# Editing a minibinder against the von Hippel-Lindau tumor suppressor

Target, the von Hippel-Lindau disease tumor suppressor: MPREPPRLRSVNSREPSSVIFCNRTCRRVLPFWVNFEGHPTPYRMLLPGTGRRMSSYLGHFWLFRDANTGDGLLVNQTELFVPTLNENGQPVFANITLPVYTLKERCLQVVRCLVKPEDYRKLDIVRSLYDDLEDHPDIQKDLRRLSLEYLENQVNKD

Starting design, a 63-residue minibinder: SDVFFFPRLSRKKLRRFKRRIRQKGIKGVRVIAQRGDNVTILLEPDGEEYVEWIVALIKKIQQ

The predicted pose of the binder on its target:
């Protein structure tokens, strides 16, 4: 049994990359840098409809969450952003958008906004939904999943 | 670092935005791209304290 699976982590790179984080959502967006130890490090929140220029590096990993709810967001239509080389002196755009949430997930989001966690089990709903409501967005859980997917992709590249 | 805004503003609304920026005395606001109503606005770092004010202004103008 492995004690500690490999972690997705940024690597110390000498190659800089200028990027623009573009919040194209109506949400307040919190960027997270996956640091050299694989831990999410929060950066300055992006107001709805705003963007900021940032300095990063090749081999660095970023992900983006709703600052209020922790809901997962897309960046360039996927879950992770990895800066690439600046071609022709142009910054790399990280376009942050809302995913198409399933109806179930969207309903859970709405209920979580209206009902306090201690009151979930007072709702007259199917019992399995109580567990779903309590299973709030969790960046650490998502990073563990993404780390496993990354390892699988590295093996399959050969 | 620089701040970008990505509003949808008609030509008339963009003129109103520019007037309000001038009246408030905010320096370093530039329109850097415009395609139809899709406008990209750049605010240089000296204007950082106005970011929330500008977001609110855009929202008000878009009503």
């Amino acid at each position: 049994m492995p004690r500690e699976p490999p972690r997705l982590r940024s690597v110390n790179s000498r190659e800089p990359s200028s990027v623009i984080f573009c919040n194209r959502t109506c949400r307040r967006v919190l960027p997270f840098w996956v640091n050299f130890e694989g831990h999410p490090t929060p950066y300055r929140m992006l107001l709805p409809g705003t963007g900021r220029r940032m300095s990063s590096y090749l081999g660095h990993f970023w992900l983006f969450r709703d600052a209020n709810t922790g809901d997962g967001l897309l960046v360039n239509q996927t879950e992770l952003f990895v800066p690439t080389l600046n071609e022709n002196g142009q910054p790399v755009f990280a376009n942050i958008t809302l995913p198409v949430y399933t109806l179930k997930e969207r309903c859970l989001q709405v209920v979580r906004c209206l009902v306090k966690p201690e009151d979930y089990r007072k709702l007259d709903i199917v019992r399995s939904l109580y567990d779903d409501l309590e299973d709030h967005p969790d960046i650490q859980k998502d990073l563990r999943r993404l780390s496993l997917e990354y390892l699988e992709n590295q093996v399959n590249k050969d | 670092s620089d701040v970008f805004f990505f509003p949808r503003l008609s030509r008339k609304k963009l003129r109103r935005f520019k007037r309000r920026i001038r009246q408030k005395g905010i320096k370093g606001v530039r329109v850097i791209a415009q395609r139809g109503d899709n406008v990209t606005i750049l605010l240089e770092p000296d204007g950082e304290e106005y970011v929330e004010w500008i977001v609110a202004l855009i929202k008000k103008i878009q009503q």

The site centers on a target strand running from Gly49 to Arg53, with Ile20, Cys22 and several loop residues nearby. Binder Phe4 and Phe6 form backbone hydrogen bonds with this strand, while Ser1 and Phe5 also contact it. From the binder's second helix, Glu48 forms salt bridges with target Arg44 and Arg52, and Val55 rests against target Leu47.

All structures and outcomes here are computed rather than measured, with each effect judged by comparing predicted interfaces. Each round edits the best design so far.

Round 1. Asp2 to Tyr and Phe5 to Tyr together make a far poorer predicted binder. Beforehand, Asp2 only grazes target Gly51, Arg52 and Arg53, and Phe5 lies against target Thr50. The variant cannot be placed reliably, so its contacts offer no explanation, and neither edit is kept.

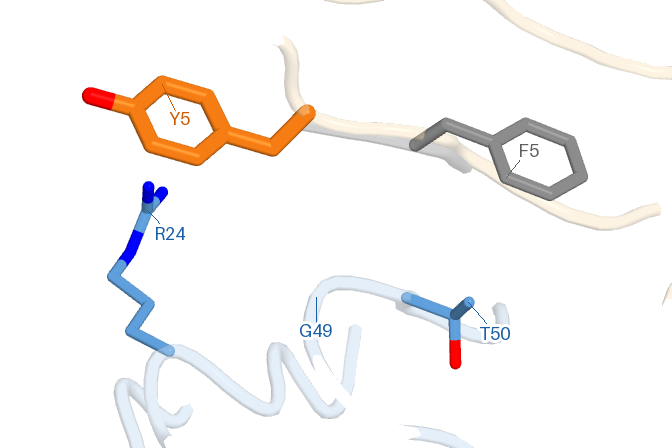
Phe5 to Tyr, overlaid on the earlier pose, with the old side chain gray, the new one orange, and target Arg24, Gly49 and Thr50 blue. Only one of the repeated predictions is pictured each time, with dashes for its possible hydrogen bonds; the description keeps to bonds found in a majority of the models.

Round 2. With Asp2 to Gln and Val39 to Ile, predicted binding is improved. Where aspartate made only glancing contact, Gln2 lies against target Arg53 and pairs with it through a backbone hydrogen bond. Binder position 39 has no consistent target contact before or after. That points to Gln2, although the edits are not tested separately. Both are carried forward.

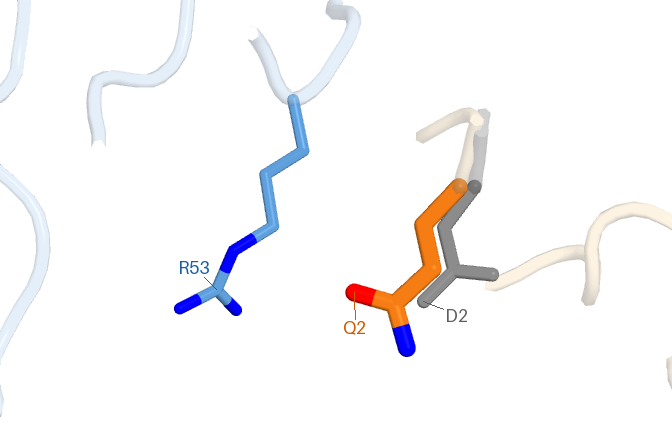
Asp2 to Gln beside target Arg53.

Round 3. Val3 to Asn comes with Glu48 to Gln, and computed binding goes down sharply. Val3 had leaned on target Arg52, one of Glu48's two salt-bridge partners. No dependable pose emerges, but glutamine lacks the charge for those bridges and asparagine suits strands less well than valine, so either could contribute. Both are dropped.

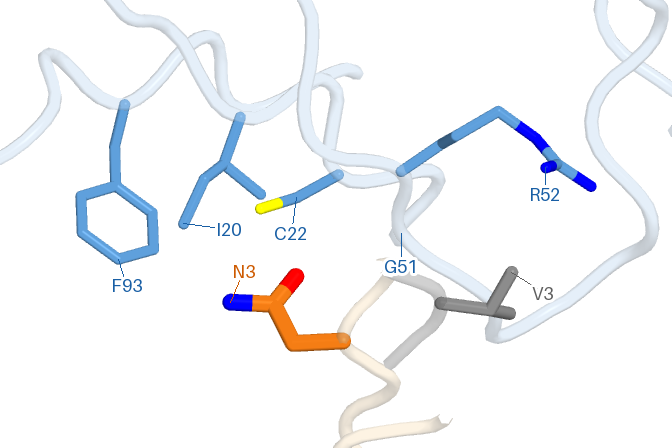
Val3 to Asn, overlaid on the earlier pose, with target Ile20, Gly51 and Arg52.

Round 4. Gln2 to Met is predicted to be strongly deleterious. Glutamine's contacts with target Arg53 give way to an uncertain placement of the whole binder. Methionine is similar in length but has no amide, which suggests that polarity matters beside this arginine. Gln2 stays.

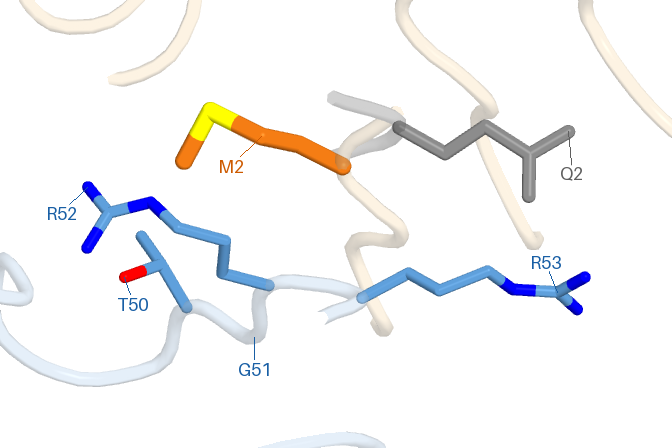
Gln2 to Met alongside target Thr50 through Arg53.

Round 5. After Phe4 to Tyr and Phe6 to Tyr, predicted binding is much weaker. Both backbone hydrogen bonds survive, and Tyr4 still covers target Ile20 and Gly51. Tyr6 keeps target Cys22 and Thr50 but trades Gly51 for Arg24. Such modest changes do not explain the loss, though partly burying a new hydroxyl may be costly. Both phenylalanines are retained.

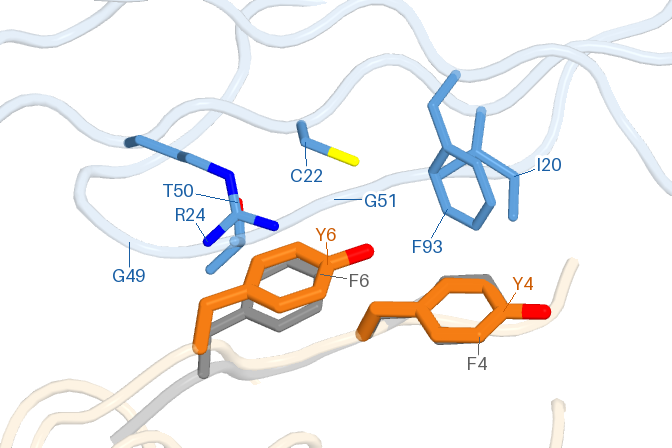
Phe4 to Tyr and Phe6 to Tyr among target Ile20, Cys22, Arg24, Thr50 and Gly51.

Round 6. Phe6 to Met and Glu48 to Lys greatly reduce predicted binding. The Phe6 ring had covered target Cys22, Thr50 and Gly51, whereas the variant has no trustworthy pose. A flexible methionine may cover that surface poorly, and lysine would plausibly be repelled by target Arg44 and Arg52. The pair is discarded.

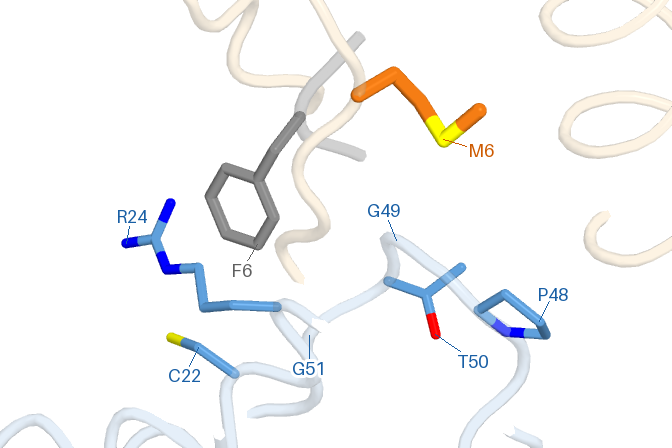
Phe6 to Met, overlaid on the earlier pose, near target Cys22, Thr50 and Gly51.

Round 7. Val55 to Trp yields a better predicted binder. Valine reached only target Leu47, while tryptophan spans Leu47 and Pro48 and forms a hydrogen bond to the Pro48 backbone. The indole probably suits this loop because it offers both a broad nonpolar face and an NH donor. Trp55 joins Gln2 and Ile39 in the best design so far.

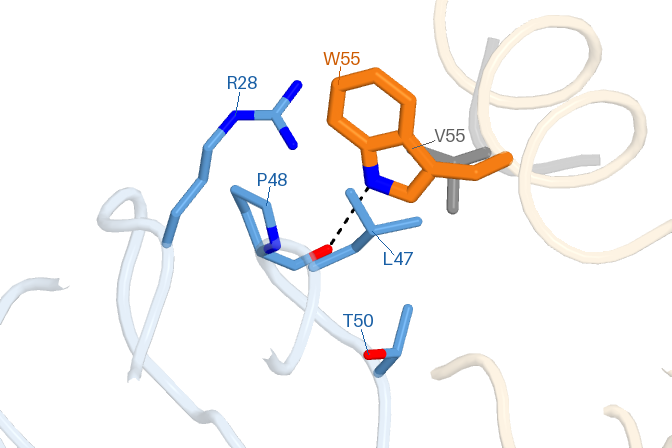
Val55 to Trp with target Arg28, Leu47, Pro48 and Thr50.

Round 8. Ser1 to Asn is combined with Phe4 to Leu, and predicted binding is greatly reduced. Ser1 had hydrogen-bonded to target Arg52 and the Arg53 backbone, and Phe4 had sat on target Ile20 and Gly51. With the new arrangement uncertain, this round cannot apportion the loss. Neither edit goes forward.

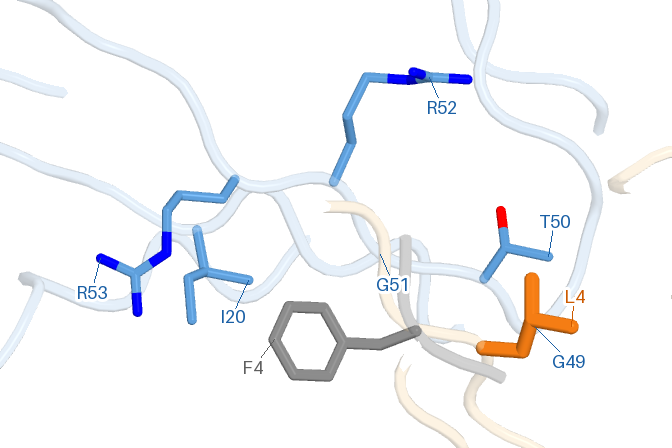
Phe4 to Leu, overlaid on the earlier pose, near target Ile20 and Gly51.

Round 9. Gln2 to Tyr sends computed binding down steeply. In the best design so far, Gln2 holds target Arg53 through packing, backbone pairing and a further hydrogen bond. Tyr2 instead lies against target Thr50 and Arg52, hydrogen-bonding to Thr50 and the Leu47 backbone. The binder slips by one residue: its Ser1 now pairs with target Arg53, and its Val3 replaces Phe4 as the partner of target Gly51. Phe4 leaves target Ile20 for Thr50, and Ser1 loses its bond to target Arg52. The new contacts apparently cannot repay the shift, and the edit is dropped.

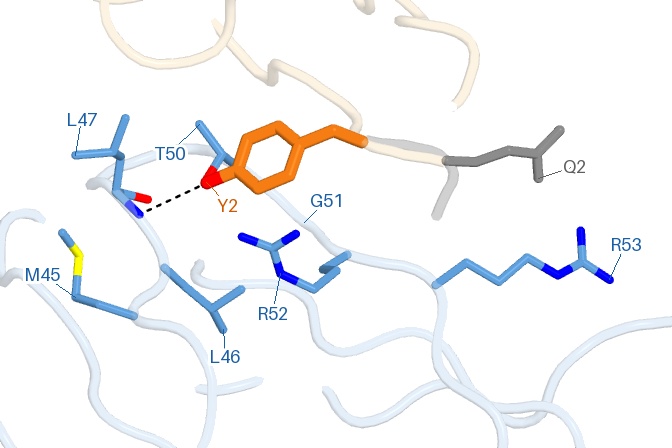
Gln2 to Tyr with target Leu47, Thr50, Arg52 and Arg53.

Round 10. Phe5 to Ile gives a much poorer predicted binder. The ring had rested on target Thr50, and the variant finds no reliable placement. Since isoleucine is also hydrophobic, shape or reach probably matters here. Phe5 remains.

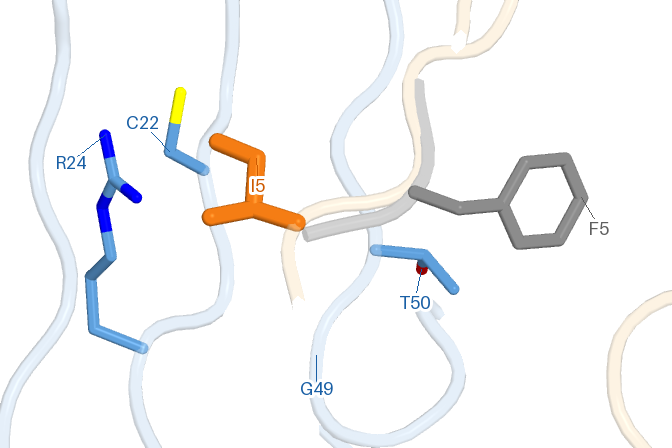
Phe5 to Ile, overlaid on the earlier pose, near target Gly49 and Thr50.

Round 11. With Glu52 to Ile, predicted binding is far weaker. Binder Glu52 only brushes target Leu47, and the variant's pose is unresolved, so the contacts do not account for the result. The glutamate is kept.

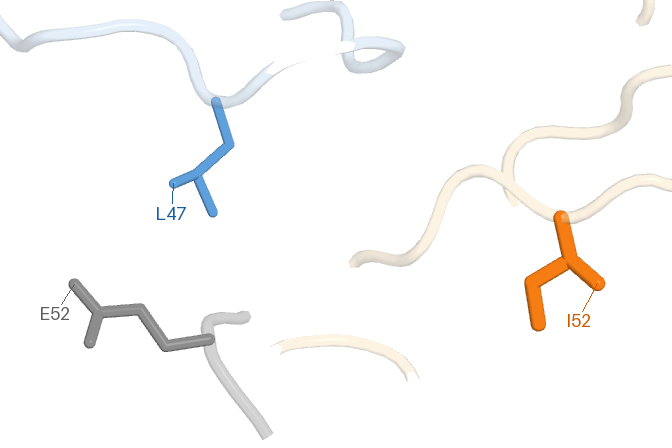
Glu52 to Ile, overlaid on the earlier pose, beside target Leu47.

Round 12. Val3 to Lys plus Phe6 to Ala is predicted to be highly deleterious. By now Val3 only skims the target, while Phe6 contacts target Cys22, Arg24, Thr50 and Gly51. The variant cannot be positioned with confidence. Losing the ring is a plausible cause, though a lysine near target Arg52 could also hurt. Both edits are set aside.

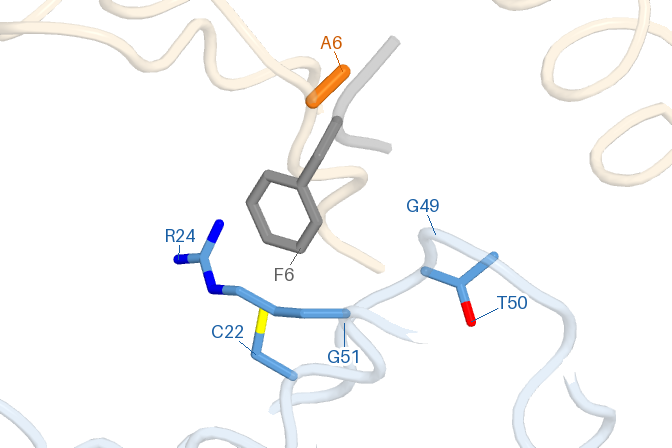
Phe6 to Ala with target Cys22, Arg24, Thr50 and Gly51.

Round 13. Ser1 to Met and Gln2 to Ser leave predicted binding much reduced. Met1 touches target Met54 but gives up the hydrogen bonds to target Arg52 and Arg53. Ser2 keeps only the backbone pairing with target Arg53. That pairing alone seems insufficient at this end of the binder, so Ser1 and Gln2 stay.

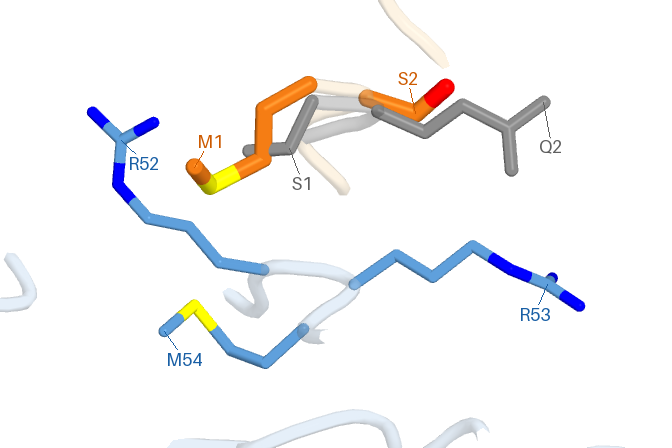
Ser1 to Met and Gln2 to Ser beside target Arg52, Arg53 and Met54.

Round 14. Phe4 to Gln accompanies Glu48 to Gln, and computed binding goes down by a wide margin. No convincing pose remains. One edit puts a polar group where a ring met target Ile20, and the other removes the charge facing target Arg44 and Arg52. Either might be responsible, and neither is adopted.

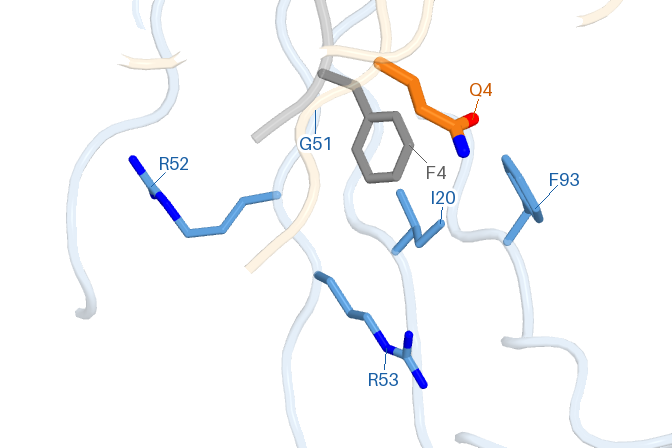
Phe4 to Gln near target Ile20, Gly51 and Phe93.

Round 15. Phe5 to Trp and Phe6 to His produce a far poorer predicted binder. The original rings both touched target Thr50, but the new contacts cannot be assigned reliably. Tryptophan is bulkier and histidine more polar, so keeping both positions aromatic is apparently not enough. The best design so far stands.

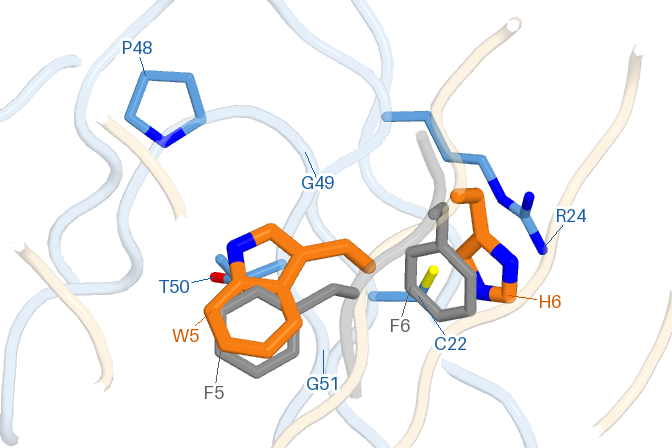
Phe5 to Trp and Phe6 to His around target Cys22, Arg24, Gly49 and Thr50.

Round 16. Glu48 to Ala makes predicted binding much weaker. Alanine cannot form salt bridges with target Arg44 and Arg52, and the binder's placement becomes uncertain. This single edit supports the inference that negative charge matters here, consistent with the glutamine and lysine variants. Glu48 is retained.

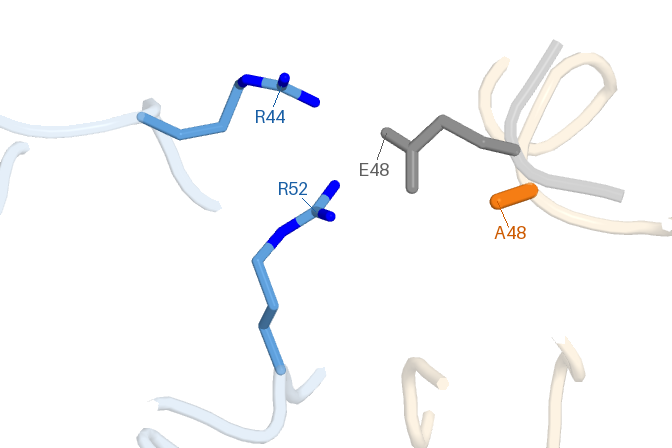
Glu48 to Ala, overlaid on the earlier pose, with target Arg44 and Arg52.

Round 17. Phe4 to Leu, this time alone, is predicted to be strongly deleterious. As in round 8, the pose is unreliable, so the Ser1 edit is not needed for a large loss. Target Gly51 has no side chain, and a flat ring probably covers it and nearby Ile20 better than branched leucine does. Phe4 stays.

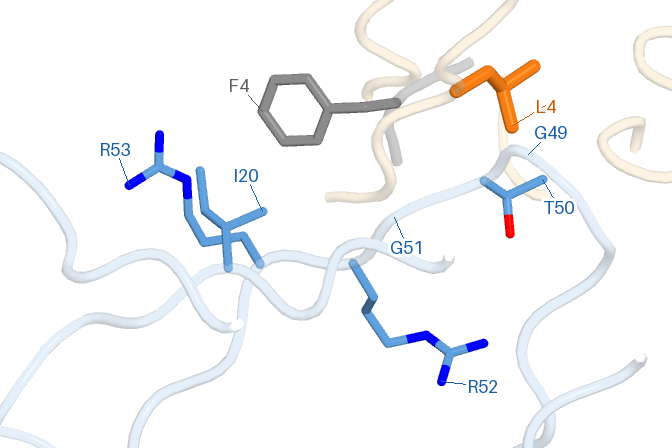
Phe4 to Leu with target Ile20 and Gly49 through Arg53.

The best design overall comes from round 7 and carries Asp2 to Gln, Val39 to Ile and Val55 to Trp. It is a far better predicted binder than the starting design, with a confidently modelled interface.

Final sequence: SQVFFFPRLSRKKLRRFKRRIRQKGIKGVRVIAQRGDNITILLEPDGEEYVEWIWALIKKIQQ

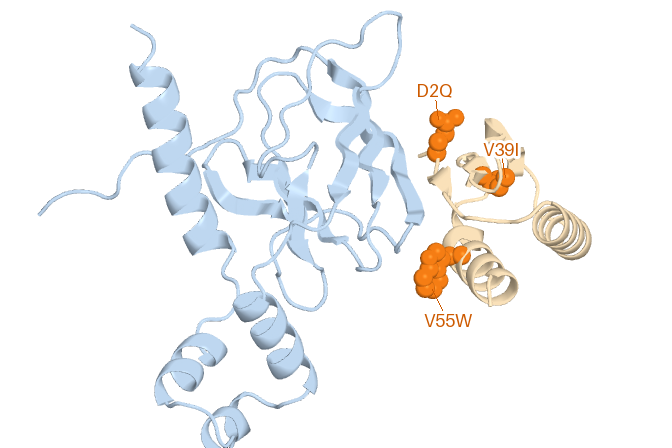
The whole final complex, with the target pale blue, the binder pale orange and side chains that differ from the start as orange spheres.

Against this target, the predictions favor a binder whose residues 2, 4 and 6 pair with the backbone of target Arg53, Gly51 and Gly49, respectively. They favor polar Ser1 and Gln2 beside target Arg52 and Arg53, followed by phenylalanines at binder positions 4, 5 and 6 covering target Ile20, Cys22, Arg24, Thr50 and Gly51. On the binder helix, they favor negatively charged Glu48 facing target Arg44 and Arg52, and a broad, hydrogen-bonding Trp55 against target Leu47 and Pro48.

Single edits argue against methionine or tyrosine at binder position 2, leucine at 4, isoleucine at 5 or 52, and alanine at 48. Paired edits also caution, less directly, against replacing Ser1 or exchanging the phenylalanines for smaller, larger or more polar side chains.